# Side-chain edits in a minibinder against coenzyme PQQ synthesis protein D

An exposed β-strand poses a mixed chemical problem for a binder. Its backbone offers hydrogen bonds in a fixed geometry, while the surrounding side chains, some nonpolar and some charged, must each be accommodated as water is displaced. The site studied here, on coenzyme PQQ synthesis protein D from Actinomycetes, combined such strands with neighboring loops and helices.

Target sequence, possibly one domain of the protein: MKLRADDLTWREIDSELVVLDLRSSTYLTTNASATFLMKQLAVEKSAAELTDALMNQFAISQTDAERDVRAFVDDLDRRGLLVHS

Starting minibinder, 69 residues: MIFEFKKSELEGASTPDEIAAKLKKILDKQFDDYVKNNKVPPEQAEKDYRRLARKFEVLVDILYEELNQ

Backbone model:
């Protein structure tokens, strides 16, 4: 999975993002962990790769990282921001 | 935490002050819901609001530029 390449742009402010989805004319803000995961998805990643990256960056358990990644992916899918291969 | 709004919610605003007023109402409501739904302690809520306020300033500038193109 990766972020949609078309009609999506963002800016970083204080290690958080302001994201513009041009297709829906929607503005989003993200927290630190969501920002990190969105940056990972600039290229193709698996859920396992996202989980490992989150664990390493934030020093959290695999169970907590898996839960956070699932919630994040589900949220971005609901918003149409992900492309699945 | 993720805050969200549509560009159409700012229709009728053309100056930075008008954009700021409309955006503030939108984001303050979402922030209040966030605090209530997550039972955020007051000290953490203050920190989170300060972070939102910094993003708010950048959002107003971006929206002003887009609406005046």
């Amino acid at each position: 999975m990766k972020l949609r390449a078309d009609d999506l742009t963002w800016r970083e402010i204080d290690s958080e993002l302001v994201v513009l989805d041009l297709r829906s004319s929607t503005y989003l803000t993200t927290n630190a962990s969501a920002t990190f995961l969105m940056k990972q998805l600039a290229v193709e990643k698996s859920a396992a790769e996202l989980t490992d990256a989150l664990m390493n960056q934030f020093a959290i358990s695999q169970t907590d990282a898996e839960r956070d990644v699932r919630a994040f992916v589900d949220d971005l899918d609901r918003r149409g921001l992900l492309v699945h291969s | 935490m993720i805050f969200e709004f549509k560009k159409s919610e700012l229709e009728g605003a053309s100056t930075p002050d008008e954009i700021a007023a409309k955006l503030k109402k939108i984001l303050d409501k979402q922030f209040d819901d966030y605090v209530k739904n997550n039972k955020v302690p007051p000290e953490q809520a203050e920190k989170d609001y300060r972070r939102l306020a910094r993003k708010f300033e950048v959002l107003v500038d971006i929206l002003y530029e887009e609406l005046n193109q």

All structures were modeled, and every statement about binding was a prediction drawn from them, not a measurement. Each mutant was made from the best design so far, called the template, and compared with it. All edits were in the binder.

## 1. Arginine in place of Lys7

With arginine in place of Lys7, the target was predicted to be engaged better than by the starting template. This loop residue kept its backbone hydrogen bond with target Ser25, and the arginine also lay against target Tyr27. Its flat guanidinium group may have suited the aromatic ring better than the amine of lysine did. The edit was carried forward.

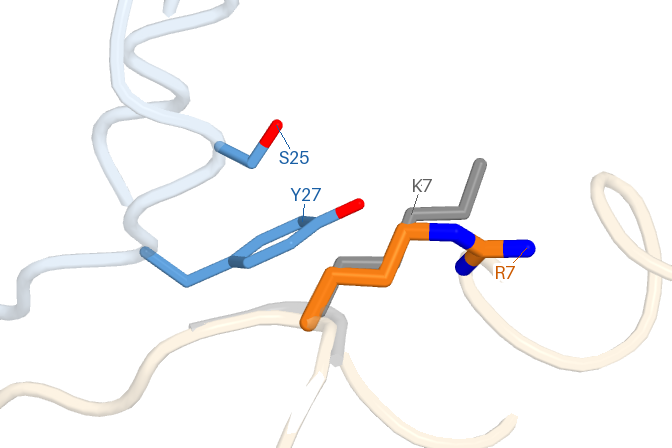
Arginine (orange) in place of Lys7 (gray), with target Ser25 and Tyr27 in blue. These views use one predicted model apiece and draw its polar contacts as dashes; the description keeps to bonds found in a majority of the models.

## 2. Leucine in place of Phe3

In comparison to the template, the binder carrying leucine in place of Phe3 showed a predicted loss of affinity. Phe3, in the binder's strand, had paired its backbone with that of target Thr29, whereas the mutant could not be placed reliably on the target. Leucine can form the same backbone bond, so that contact did not explain the loss. The edit was discarded.

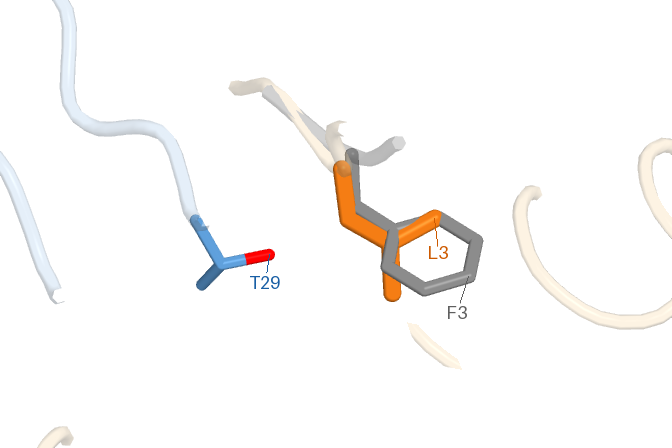
Leucine in place of Phe3, with target Thr29.

## 3. Phenylalanine in place of Leu59, glutamine in place of Glu66

Phenylalanine in place of Leu59, together with glutamine in place of Glu66, improved predicted binding. Both sat in the binder's second helix. Leu59 had rested on target Val18 and Tyr27, and the larger ring reached target Thr29 as well. Glutamine preserved the hydrogen bond from glutamate to target Tyr27, and binder Met1 gained contact with target Arg79. Fuller coverage of the target's strands was a plausible cause, although neither edit was tested alone. Both were kept.

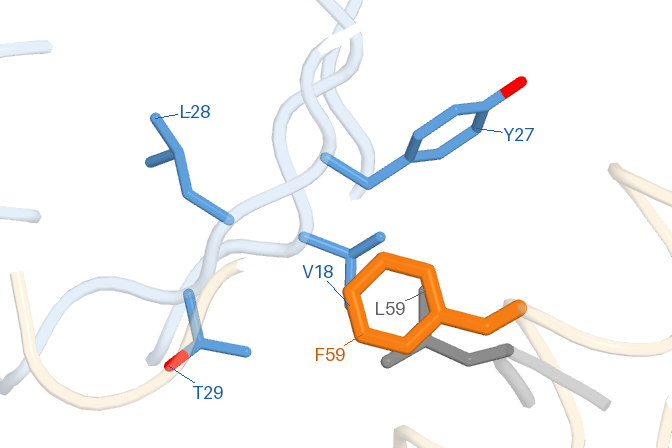
Phenylalanine in place of Leu59, with target Val18, Tyr27, Leu28 and Thr29.

## 4. Aspartate in place of Met1, valine in place of Phe5

With aspartate in place of Met1 and valine in place of Phe5, the interface was predicted to be far less stable. The terminal Met1 had touched target Leu28, Thr30, Leu76 and Arg79, while Phe5 in the strand had met target Tyr27 through both backbone pairing and packing. No dependable binding mode emerged for the mutant. A charge beside leucines, the loss of an aromatic ring, or both could have been responsible. Neither edit was kept.

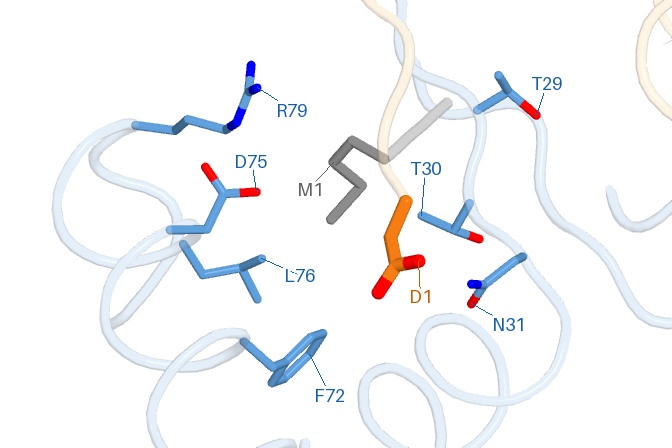
Aspartate in place of Met1, with target residues including Thr30, Asn31, Leu76 and Arg79.

## 5. Valine in place of Leu63

With valine in place of Leu63, the target was predicted to be engaged worse than by the template. Both side chains reached target Tyr27 from the second helix. Elsewhere some packing was gained, but binder Ile2 lost contact with target Asn31, and binder Arg51 lost a hydrogen bond to the backbone of target Asp14. The shorter, β-branched valine may have suited the helix less well, though the contacts gave no clear answer. Leu63 was retained.

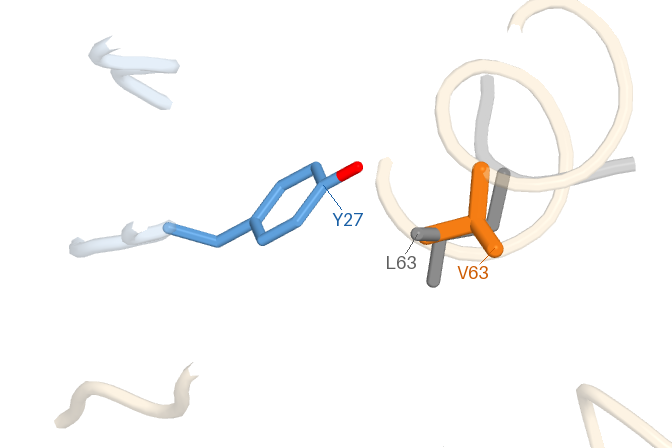
Valine in place of Leu63, with target Tyr27.

## 6. Tyrosine in place of Phe3, glutamate in place of Asp48

Compared with the template, the binder carrying tyrosine in place of Phe3 and glutamate in place of Asp48 showed a gain in computed affinity. Tyrosine kept the backbone pairing with target Thr29 and traded a further hydrogen bond to it for packing. In the second helix, Asp48 had lacked a steady partner, and the longer glutamate just grazed target Asn31. Binder Met1 meanwhile left target Leu28, Thr30 and Leu76 to hydrogen-bond with that asparagine, possibly extending the strand pairing. Both edits were carried forward, their separate contributions unknown.

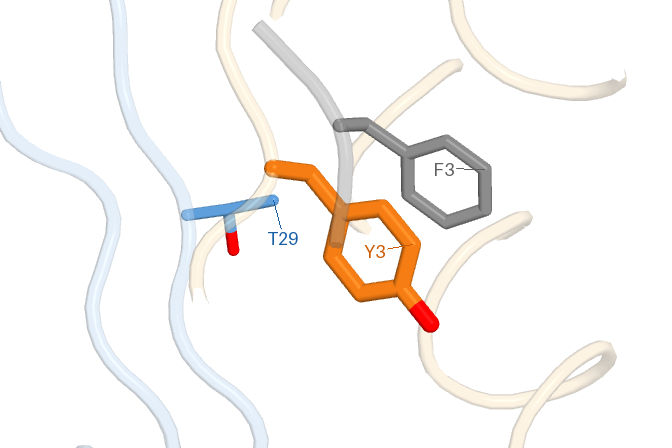
Tyrosine in place of Phe3, with target Thr29.

## 7. Leucine in place of Tyr3, glycine in place of Glu4

Leucine in place of Tyr3, with glycine in place of Glu4, improved modeled binding. Leucine held the backbone bond to target Thr29 without the tyrosine's packing, and glycine gave up a salt bridge to target Arg79. Binder Lys6 also lost its hydrogen bond to target Thr26. In exchange, the backbone of binder Ile2 bonded to target Arg79, and binder Phe59 reached target Leu28, suggesting that the strand had settled differently. Leucine at position 3 had fared poorly in mutant 2, so its effect apparently depended on its surroundings. Both edits entered the template.

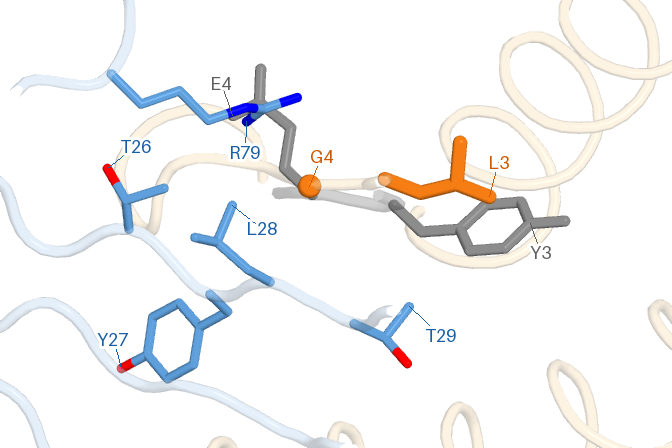
Leucine in place of Tyr3 and glycine in place of Glu4, with target Thr26, Tyr27, Leu28, Thr29 and Arg79.

## 8. Serine in place of Phe5, lysine in place of Arg54

With serine in place of Phe5 and lysine in place of Arg54, the modeled interface was much less stable. Serine still paired with the backbone of target Tyr27 but no longer packed against that residue. Likewise, lysine in the second helix kept the salt bridge to target Asp14 but lost the arginine's packing there. Hydrogen bonds to target Asn31 and Arg79 also disappeared. Polar links at the edited positions thus seemed insufficient by themselves. The template was unchanged.

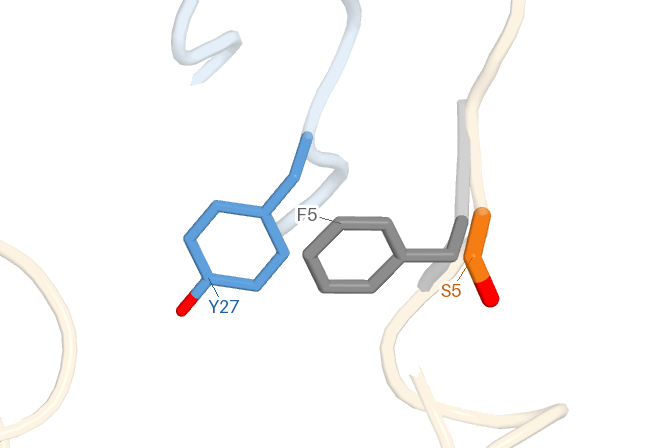
Serine in place of Phe5, with target Tyr27.

## 9. Methionine in place of Leu3, asparagine in place of Arg51

With methionine in place of Leu3 and asparagine in place of Arg51, predicted engagement of the target was far worse. Position 3 kept its backbone bond to target Thr29. In the second helix, asparagine still touched target Glu16, but a hydrogen bond replaced the salt bridge. Binder Ile2 and Arg54 lost their packing against target Leu28 and Asp14, respectively. Removing a positive charge near two acidic residues may have been costly, although the methionine could have contributed. Both edits were dropped.

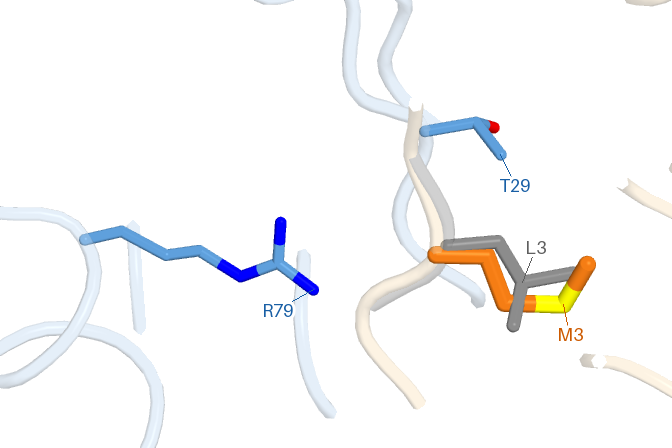
Methionine in place of Leu3, with target Thr29 and Arg79.

## 10. Glutamine in place of Ile2, asparagine in place of Glu48

Relative to the template, the binder carrying glutamine in place of Ile2 and asparagine in place of Glu48 showed a large predicted loss of affinity. Ile2, in the strand, had nestled among target Leu28, Phe72, Leu76 and Arg79. Glutamine only brushed target Thr29, probably because its amide was ill suited to that largely nonpolar patch. Asparagine lacked the hydrogen bond that Glu48 had by then formed with target Asn31, and binder Met1 lost its hold there too. Neither edit was retained.

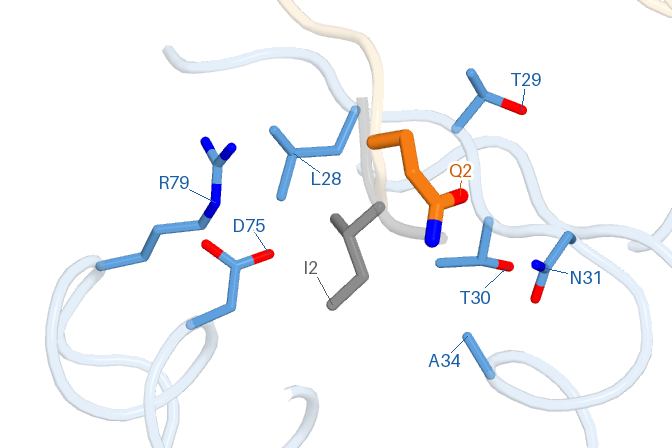
Glutamine in place of Ile2, with target residues including Leu28, Thr29, Asn31 and Arg79.

## 11. Tyrosine in place of Ile2, isoleucine in place of Gln66

Tyrosine in place of Ile2, combined with isoleucine in place of Gln66, greatly weakened predicted binding. The mutant's position on the target was too uncertain for new contacts to be assigned. Tyrosine may have been too bulky for the patch around target Leu28 and Phe72, and an isoleucine side chain could not reproduce the glutamine's hydrogen bond to target Tyr27. The pair was rejected.

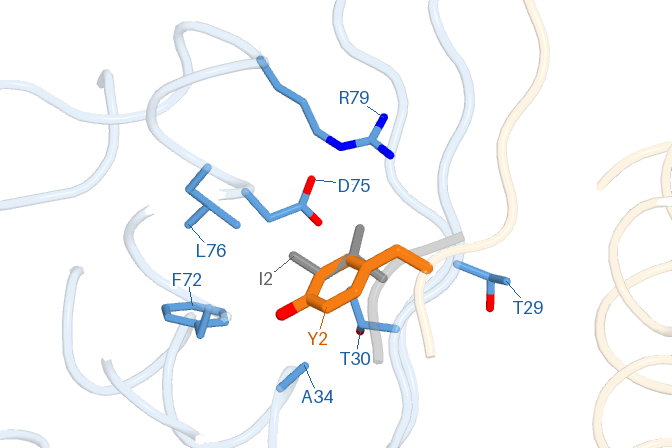
Tyrosine in place of Ile2, with target residues including Phe72, Asp75, Leu76 and Arg79.

## 12. Tryptophan in place of Lys6, tyrosine in place of Glu48

With tryptophan in place of Lys6 and tyrosine in place of Glu48, the interface was expected to be far less stable. Lys6, in the strand, had only skimmed target Ser24, Ser25 and Thr26, while Glu48 had bonded to target Asn31. No reliable complex was obtained, so crowding by either large ring remained a conjecture. The template stood.

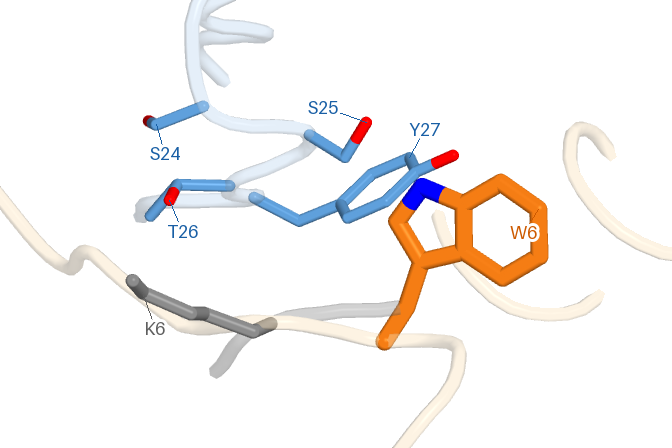
Tryptophan in place of Lys6, overlaid on the template's pose, with target Ser24, Ser25, Thr26 and Tyr27.

## 13. Leucine in place of Arg7, alanine in place of Tyr34

With leucine in place of Arg7 and alanine in place of Tyr34, the target was predicted to be engaged much less well. Leucine preserved the backbone bond to target Ser25 but lost the contact with target Tyr27 gained in mutant 1. Alanine, in the first helix, removed the tyrosine's hydrogen bond to target Asn31. Packing by the second helix also thinned at target Asp14, Val18 and Leu28. Either edit could have mattered, and neither was kept.

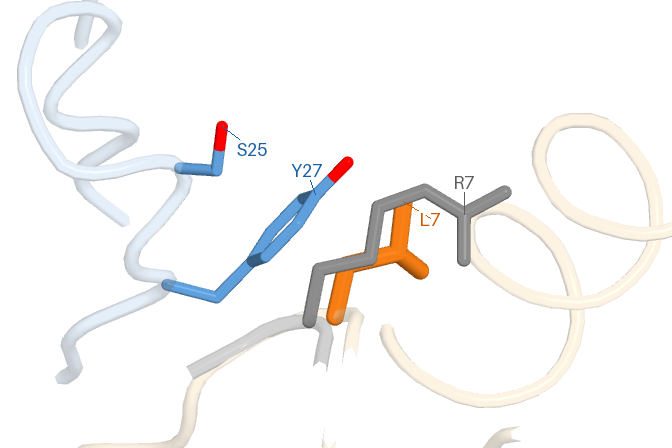
Leucine in place of Arg7, with target Ser25 and Tyr27.

## 14. Methionine in place of Leu3, arginine in place of Lys55

In comparison to the template, the binder carrying methionine in place of Leu3 and arginine in place of Lys55 showed a loss of computed affinity. Backbone pairing at position 3 persisted. In the second helix, arginine kept the salt bridge to target Glu16 and hydrogen-bonded to target Thr29, but lost the lysine's packing against target Ile13 and Thr29. The slimmer lysine may have fitted better. However, binder Ile2 again left target Leu28, as in mutant 9, so the shared methionine was also suspect. Both edits were discarded.

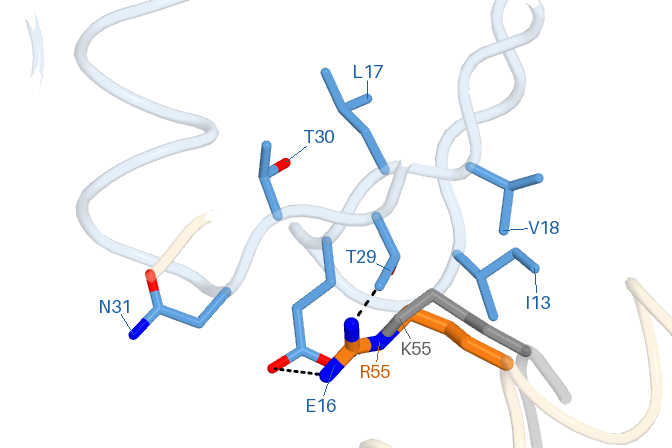
Arginine in place of Lys55, with target residues including Ile13, Glu16, Val18 and Thr29.

## 15. Lysine in place of Arg7, valine in place of Ile62

Lysine in place of Arg7, with valine in place of Ile62, weakened predicted binding. Lysine kept the backbone bond to target Ser25 but not the contact with target Tyr27, reversing mutant 1. In the second helix, Ile62 had leaned on target Leu20, whereas valine made only glancing contact with target Arg11 and Tyr27. Both edits plausibly reduced packing, and neither was adopted.

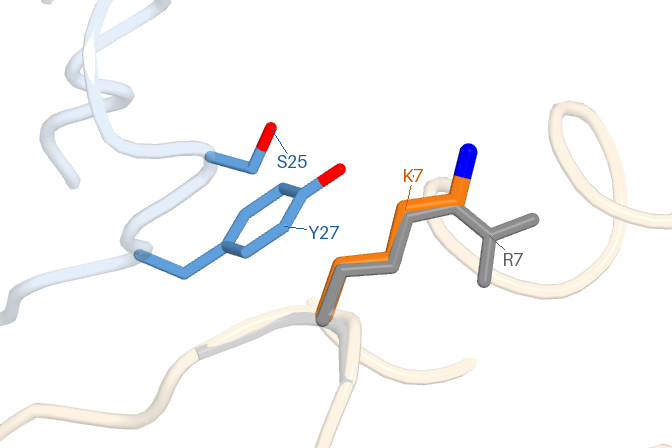
Lysine in place of Arg7, with target Ser25 and Tyr27.

## 16. Methionine in place of Phe56

With methionine in place of Phe56, the interface was predicted to be more stable. Neither residue at this second-helix position made steady contact with the target. The adjacent binder Lys55 gained hydrogen bonds to target Thr29 and the backbone of target Thr30, perhaps through repacking within the binder. The same bonds had appeared in mutant 15, however, so they did not guarantee a gain. The edit was kept.

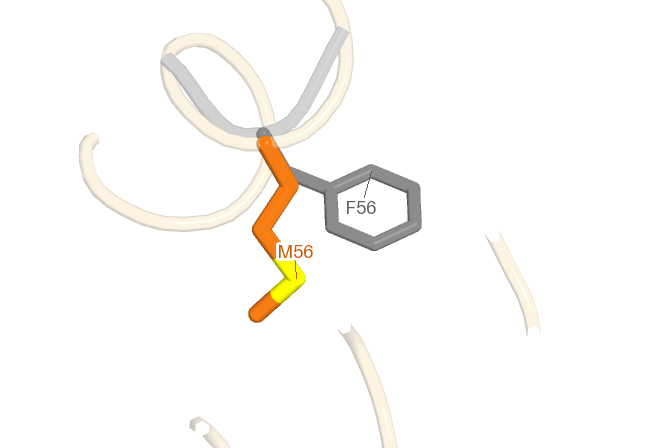
Methionine in place of Phe56, with no target residue near enough to be drawn.

## The resulting design

Mutant 16 was the best design overall, with far better predicted binding than the start and a confidently modeled interface. It carried Leu3, Gly4, Arg7, Glu48, Met56, Phe59 and Gln66.

Final sequence: MILGFKRSELEGASTPDEIAAKLKKILDKQFDDYVKNNKVPPEQAEKEYRRLARKMEVFVDILYEQLNQ

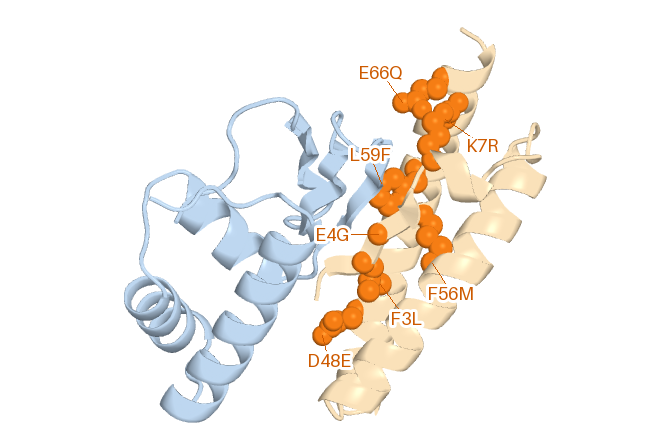
The final complex, with the target in pale blue, the binder in pale orange and side chains that differ from the start as orange spheres.

## What the target wanted from a binder

The predictions favored a binder whose backbone at positions 1, 3, 5 and 7 paired with target Asn31, Thr29, Tyr27 and Ser25. Along this segment, they favored a branched nonpolar residue at position 2, against target Leu28, Phe72 and Leu76, with an aromatic ring at 5 and arginine at 7, both against target Tyr27. Binder Phe59, Leu63 and the polar Gln66 surrounded the same tyrosine. Positive side chains at binder positions 51, 54 and 55 faced target Asp14 and Glu16, while hydrogen-bonding side chains at 34 and 48 met target Asn31.

The predictions disfavored polar or bulky replacements at binder position 2, small residues at 5, shorter side chains at 62 and 63, and loss of charge at 51. Most of these lessons rested on paired edits. The most direct evidence favored arginine over lysine at 7, methionine over phenylalanine at 56, and leucine over valine at 63.